Q: The target is replication factor A protein 3 from Sistotremastrum, possibly just one domain of it, and the binder is a nanobody.

Target: MATTATPVFPTDTRVTGDMLADFVGERVRIVGKVSQIDTQTASLRLGDNELVDLKLSEGVVITDSIIEVVGILEARRVLRVDRLLNMGEDEGVIEISDKTTRLMHKPQFANMFGSMYGDHPARYARAVRAETDEARSQS

Starting design: EVQLVESGGGLVQAGGSLRLSCAASGSISSIYAMGWYRQAPGKQRVVVASISSNGYTYYSNSVKGRFTISRDNAKNTVYLQMNSLKPEDTAVYYCWLFGSGAKKYWGQGTQVTVSS

How does this design sit?

A: Structures and binding changes alike are computed predictions, not measurements. Numbering runs sequentially along each chain, with no antibody scheme. The nanobody covers a target strand at V34 to I37 and nearby loops, chiefly E58 to D64. Y32 in CDR1 reaches both, CDR2 meets the loops, and CDR3 runs beside the strand. Framework residue Y37 hydrogen-bonds to target T63 and D64, while binder K104 forms a salt bridge with target E89.

Q: What happens with N to Y at position 54 and A to E at position 102?

A: The mutant ranks far worse, with no reliable placement on the target. N54 in CDR2 rests against target T39, and A102 in CDR3 against target V34 and S35. Added bulk or charge may fit poorly there, but the two effects cannot be separated.

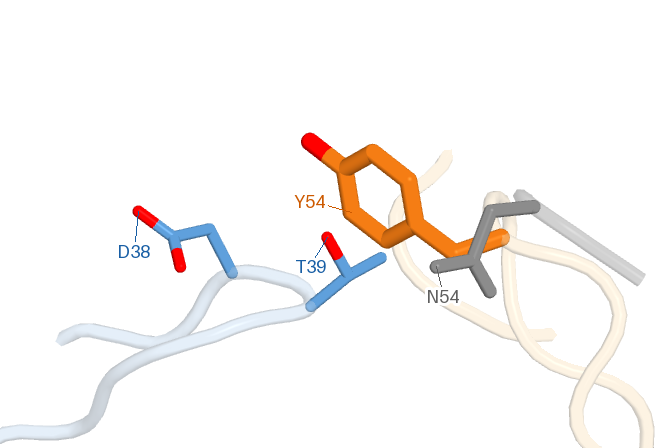
N to Y at position 54, overlaid on the starting pose near target D38 and T39, with the old side chain gray, the new one orange and target residues blue. Here and below, any dashes link polar atoms that lie close in one sampled model; the text follows the consensus of the predictions, so the two can differ.

Q: What about S to R at position 50 with Y to N at position 56, both in CDR2?

A: This pair is predicted to impair binding greatly, and the pose becomes uncertain. S50 only grazes target V61 and T63, while Y56 lies against target E58 and G59. A long, charged arginine may be hard to accommodate, or losing the ring may be costly.

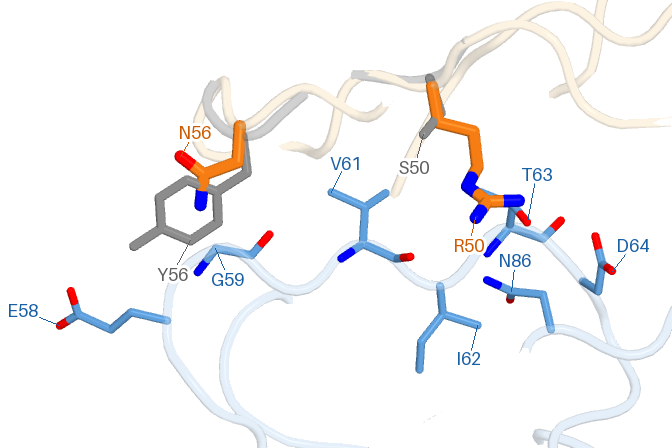
S to R at position 50 and Y to N at position 56, overlaid on the starting pose near target E58, G59 and V61 to D64.

Q: And Y to D at position 32 with S to E at position 100?

A: It comes out far behind in the prediction, without a dependable pose. Y32 touches target I37, D38, T39 and I62 and hydrogen-bonds to the I62 backbone. S100 in CDR3 pairs backbone to backbone with target I37. The substitutions remove a ring and may put negative charge near target D38, either of which could hurt.

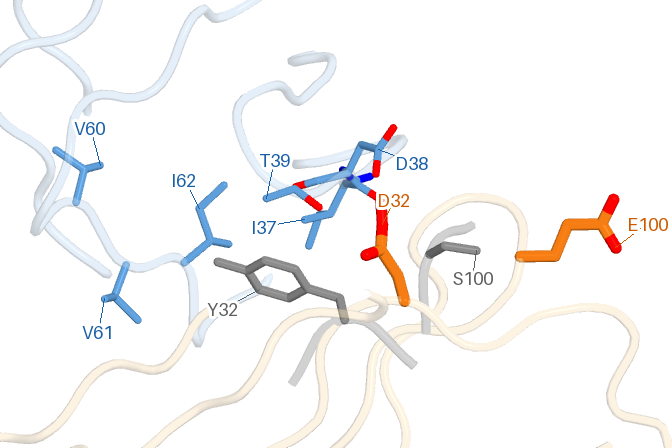
Y to D at position 32 and S to E at position 100, with target I37 to T39 and V60 to I62.

Q: How does F to L at position 98 fare?

A: It ranks far worse, and no convincing complex emerges. F98 in CDR3 lies against target V34, I62, T63 and D64. Leucine is also hydrophobic, so the ring's size and flat shape probably matter.

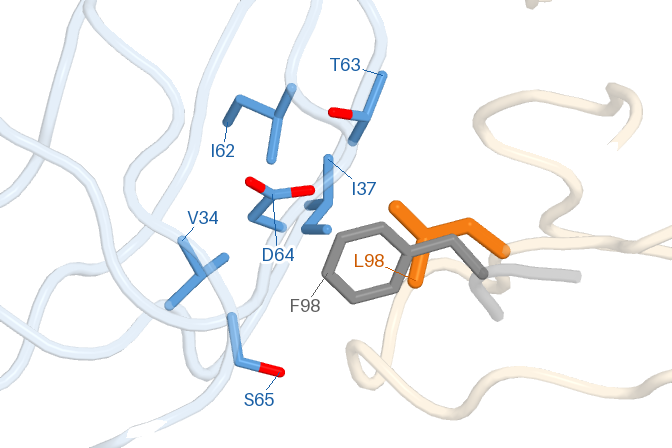
F to L at position 98, with target V34, I37 and I62 to S65.

Q: Suppose we take Y to V at position 56 and G to Y at position 101?

A: Together they are predicted to impair binding. V56 keeps contact with target G59 but trades E58 for V61. In CDR3, G101 skims target S35 and Q36, whereas Y101 leans on Q36. The new contacts apparently fail to compensate, though neither substitution can be blamed alone.

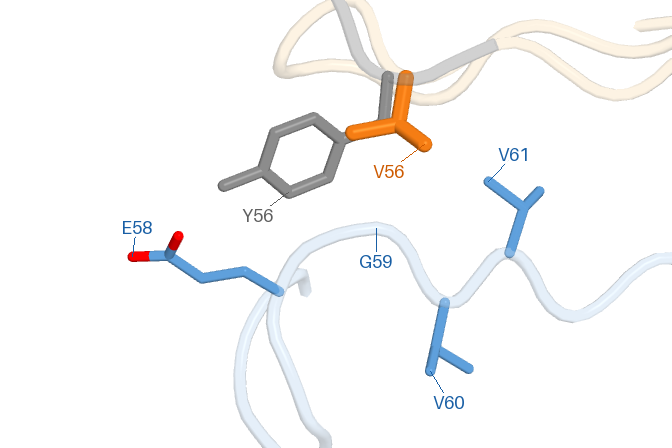
Y to V at position 56, with target E58 to V61.

Q: What does S to T at position 52 do?

A: It is predicted to improve binding, and this mutant becomes the working design. S52 in CDR2 only brushes target V61, while T52 sits against it, and binder Y58 gains contact with the same valine. Threonine's extra methyl plausibly suits this hydrophobic spot.

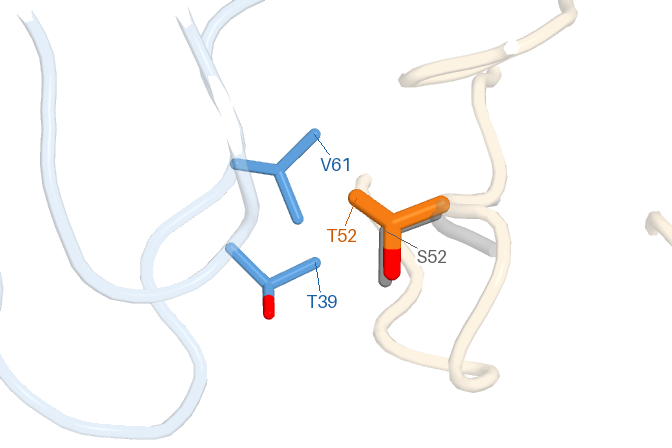
S to T at position 52, with target T39 and V61.

Q: How about S to L at position 50 with G to D at position 101?

A: The mutant comes out ahead in the prediction, so both substitutions are carried forward. L50 makes fuller contact with target V61, while D101, like glycine, hardly meets the target. Binder Y56 also reaches V61, and S100 adds a hydrogen bond to the target I37 backbone. However, binder Y37 loses its bonds to target T63 and D64, and framework V47 leaves T63. The gain could come from covering the valine or from a subtly reshaped CDR3.

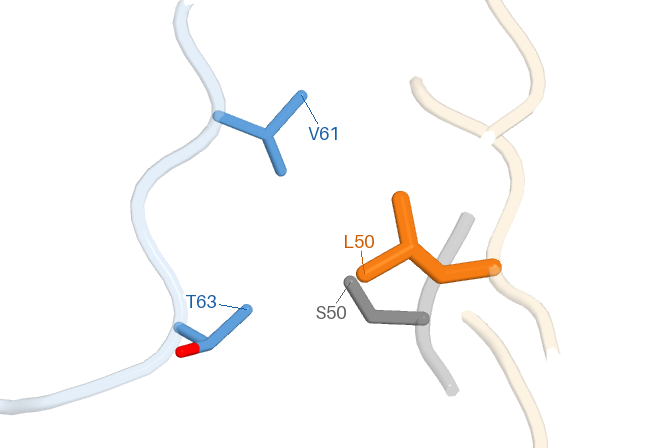
S to L at position 50, with target V61 and T63.

Q: What of Y to Q at position 32?

A: It ranks far worse than the working design, with no trustworthy pose. Glutamine can form hydrogen bonds, but probably cannot replace a ring spanning target I37 to T39 and I62.

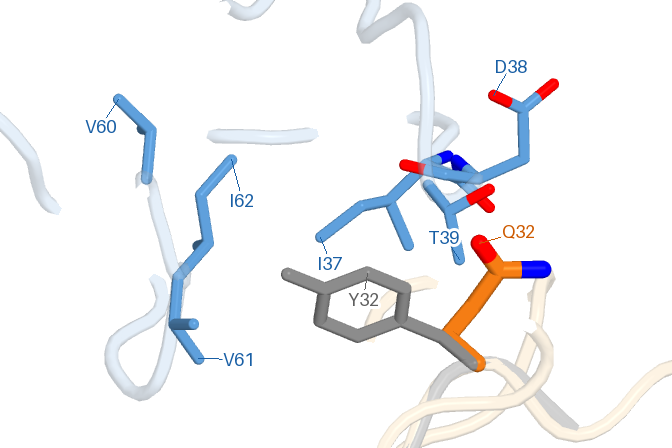
Y to Q at position 32, overlaid on the working design's pose near target I37 to T39 and V60 to I62.

Q: And Y to F at position 56?

A: Predicted binding is essentially unchanged, and the working design keeps tyrosine. Both rings lie against target G59 and V61, suggesting that this hydroxyl contributes little.

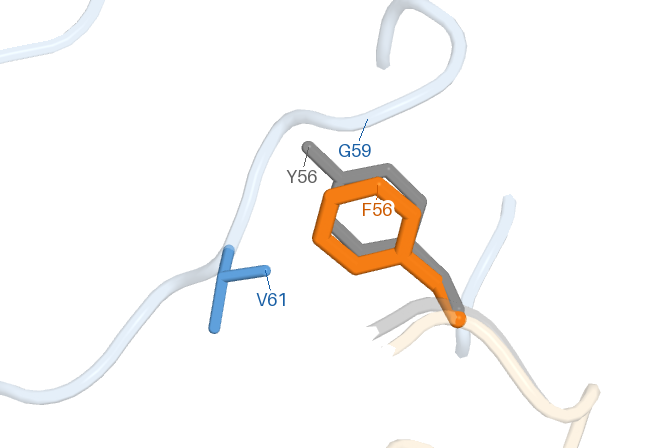
Y to F at position 56, with target G59 and V61.

Q: What follows from T to Q at position 52 with S to Y at position 100?

A: The pair comes out behind in the prediction. T52 only grazes target T39 in the working design, whereas Q52 hydrogen-bonds to the target V60 backbone. Y100 keeps the backbone pairing with target I37 and leans on I37 and D38, but lacks serine's additional bond to I37. Binder N54 also loses a hydrogen bond to target T39. The smaller residues may fit this polar arrangement better.

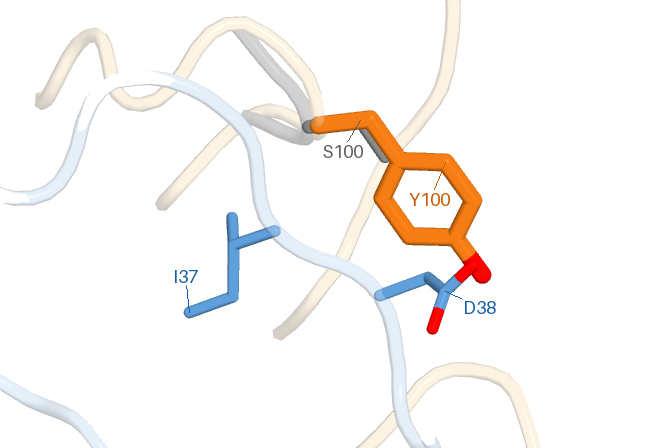
S to Y at position 100, with target I37 and D38.

Q: How does Y to D at position 32 do alone?

A: It is predicted to impair binding severely, leaving no settled pose. This substitution is therefore harmful even without glutamate at 100. Aspartate is probably too short to reproduce tyrosine's contacts, and target D38 may repel it.

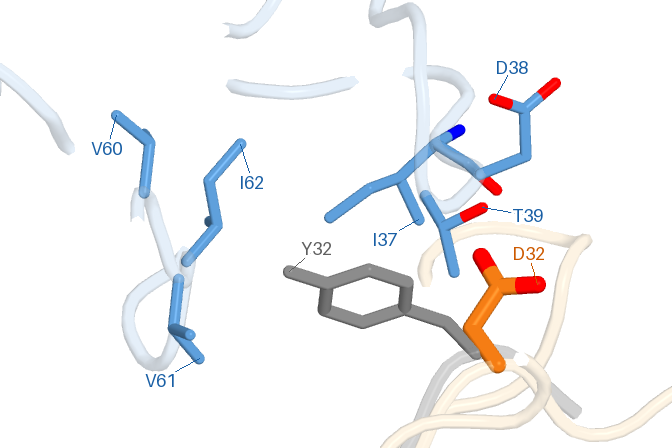
Y to D at position 32, overlaid on the working design's pose near target I37 to T39 and V60 to I62.

Q: What about Y to F at position 32?

A: This mutant ranks far worse. F32 still lies against target I37, D38 and T39, but loses both the contact and the hydrogen bond with I62. Binder Y58 meets target V61 as L50 leaves it. Since only a hydroxyl is removed, its bond to the I62 backbone seems central.

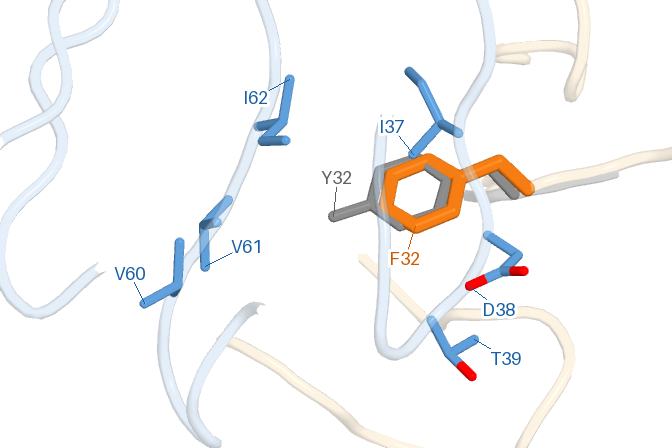
Y to F at position 32, with target I37 to T39 and V60 to I62.

Q: And returning T to S at position 52?

A: The reversal is predicted to impair binding. Either residue just skims target T39, but with serine, binder L50 loses contact with target V61. Threonine may help partly by positioning its neighbors.

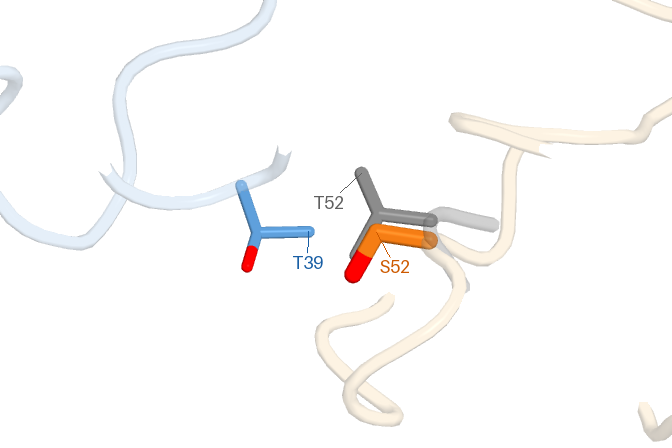
T to S at position 52, with target T39.

Q: What happens with L to A at position 50 and Y to M at position 58?

A: The mutant ranks better and becomes the working design. A50 only brushes target V61 and T63, while M58 in CDR2 settles against V61, where Y58 has no consistent target contact. Binder Y56 leaves V61, but Y37 regains its bonds to target T63 and D64, and V47 returns to T63. Plausibly, alanine lets the framework approach while flexible methionine takes over covering the valine, though neither is tested alone.

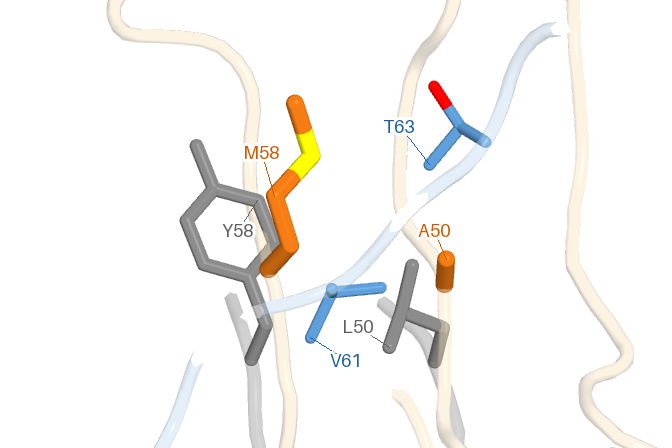
L to A at position 50 and Y to M at position 58, with target V61 and T63.

Q: How about Y to H at position 56 with D to R at position 101?

A: These come out behind in the prediction. H56 touches target E58 and G59 as tyrosine does, and R101 stays as peripheral to target S35 and Q36 as aspartate. Binder F98, however, loses target I62, and S100 loses its additional bond to target I37. CDR3 may shift, but the contacts do not reveal which substitution is responsible.

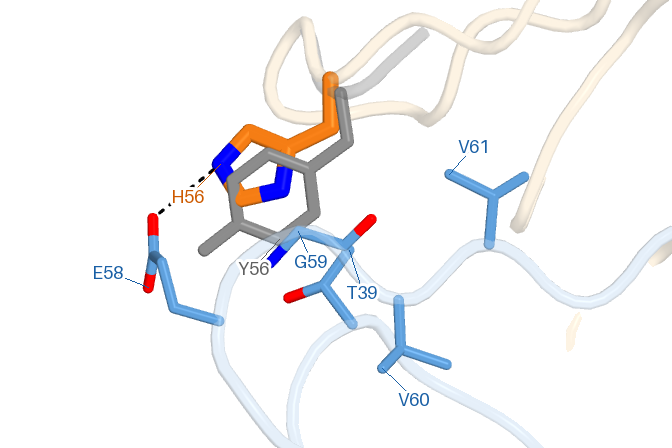
Y to H at position 56, with target T39 and E58 to V61.

Q: And Y to D at position 32 with K to T at position 104?

A: The mutant ranks far worse and cannot be placed reliably. K104 in CDR3 hydrogen-bonds to the target T63 backbone and forms salt bridges with target D64 and E89, which uncharged threonine cannot do. Yet aspartate at 32 is very damaging alone, so the cost of losing lysine remains unknown.

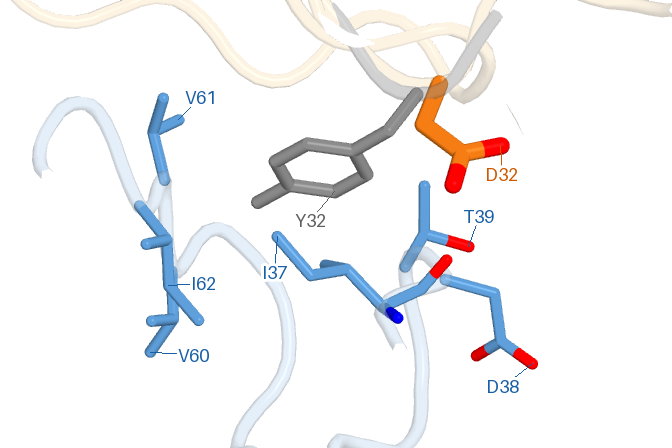
Y to D at position 32, overlaid on the working design's pose near target I37 to T39 and V60 to I62.

Q: Which design is best overall?

A: The one with A50, T52, M58 and D101 in place of the starting S, S, Y and G. It comes out far ahead of the start in the prediction, with a confidently modelled interface.

Final design: EVQLVESGGGLVQAGGSLRLSCAASGSISSIYAMGWYRQAPGKQRVVVAAITSNGYTMYSNSVKGRFTISRDNAKNTVYLQMNSLKPEDTAVYYCWLFGSDAKKYWGQGTQVTVSS

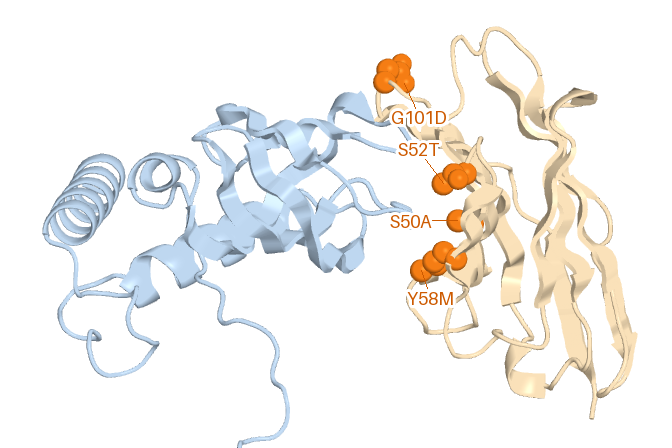
The final complex, with the target pale blue, the binder pale orange and side chains differing from the start as orange spheres.

Q: What does this target want from a binder?

A: The predictions most clearly favor tyrosine at binder position 32, its ring against target I37 to T39 and its hydroxyl near the I62 backbone, and phenylalanine at 98 against target I62 to D64. Around target V61 they favor threonine at 52 and the pairing of small alanine at 50 with hydrophobic methionine at 58, leaving binder Y37 and V47 able to reach target T63. Tyrosine and phenylalanine serve about equally at 56.

The best design also keeps S100 bonded to the target strand and K104 beside acidic target D64 and E89, though neither is tested in isolation. The predictions argue against D, Q or F at 32, leucine at 98 and serine at 52. Bulky or charged replacements at 54, 100 and 102, and arginine at 50, also look unfavorable, but that evidence comes only from paired substitutions.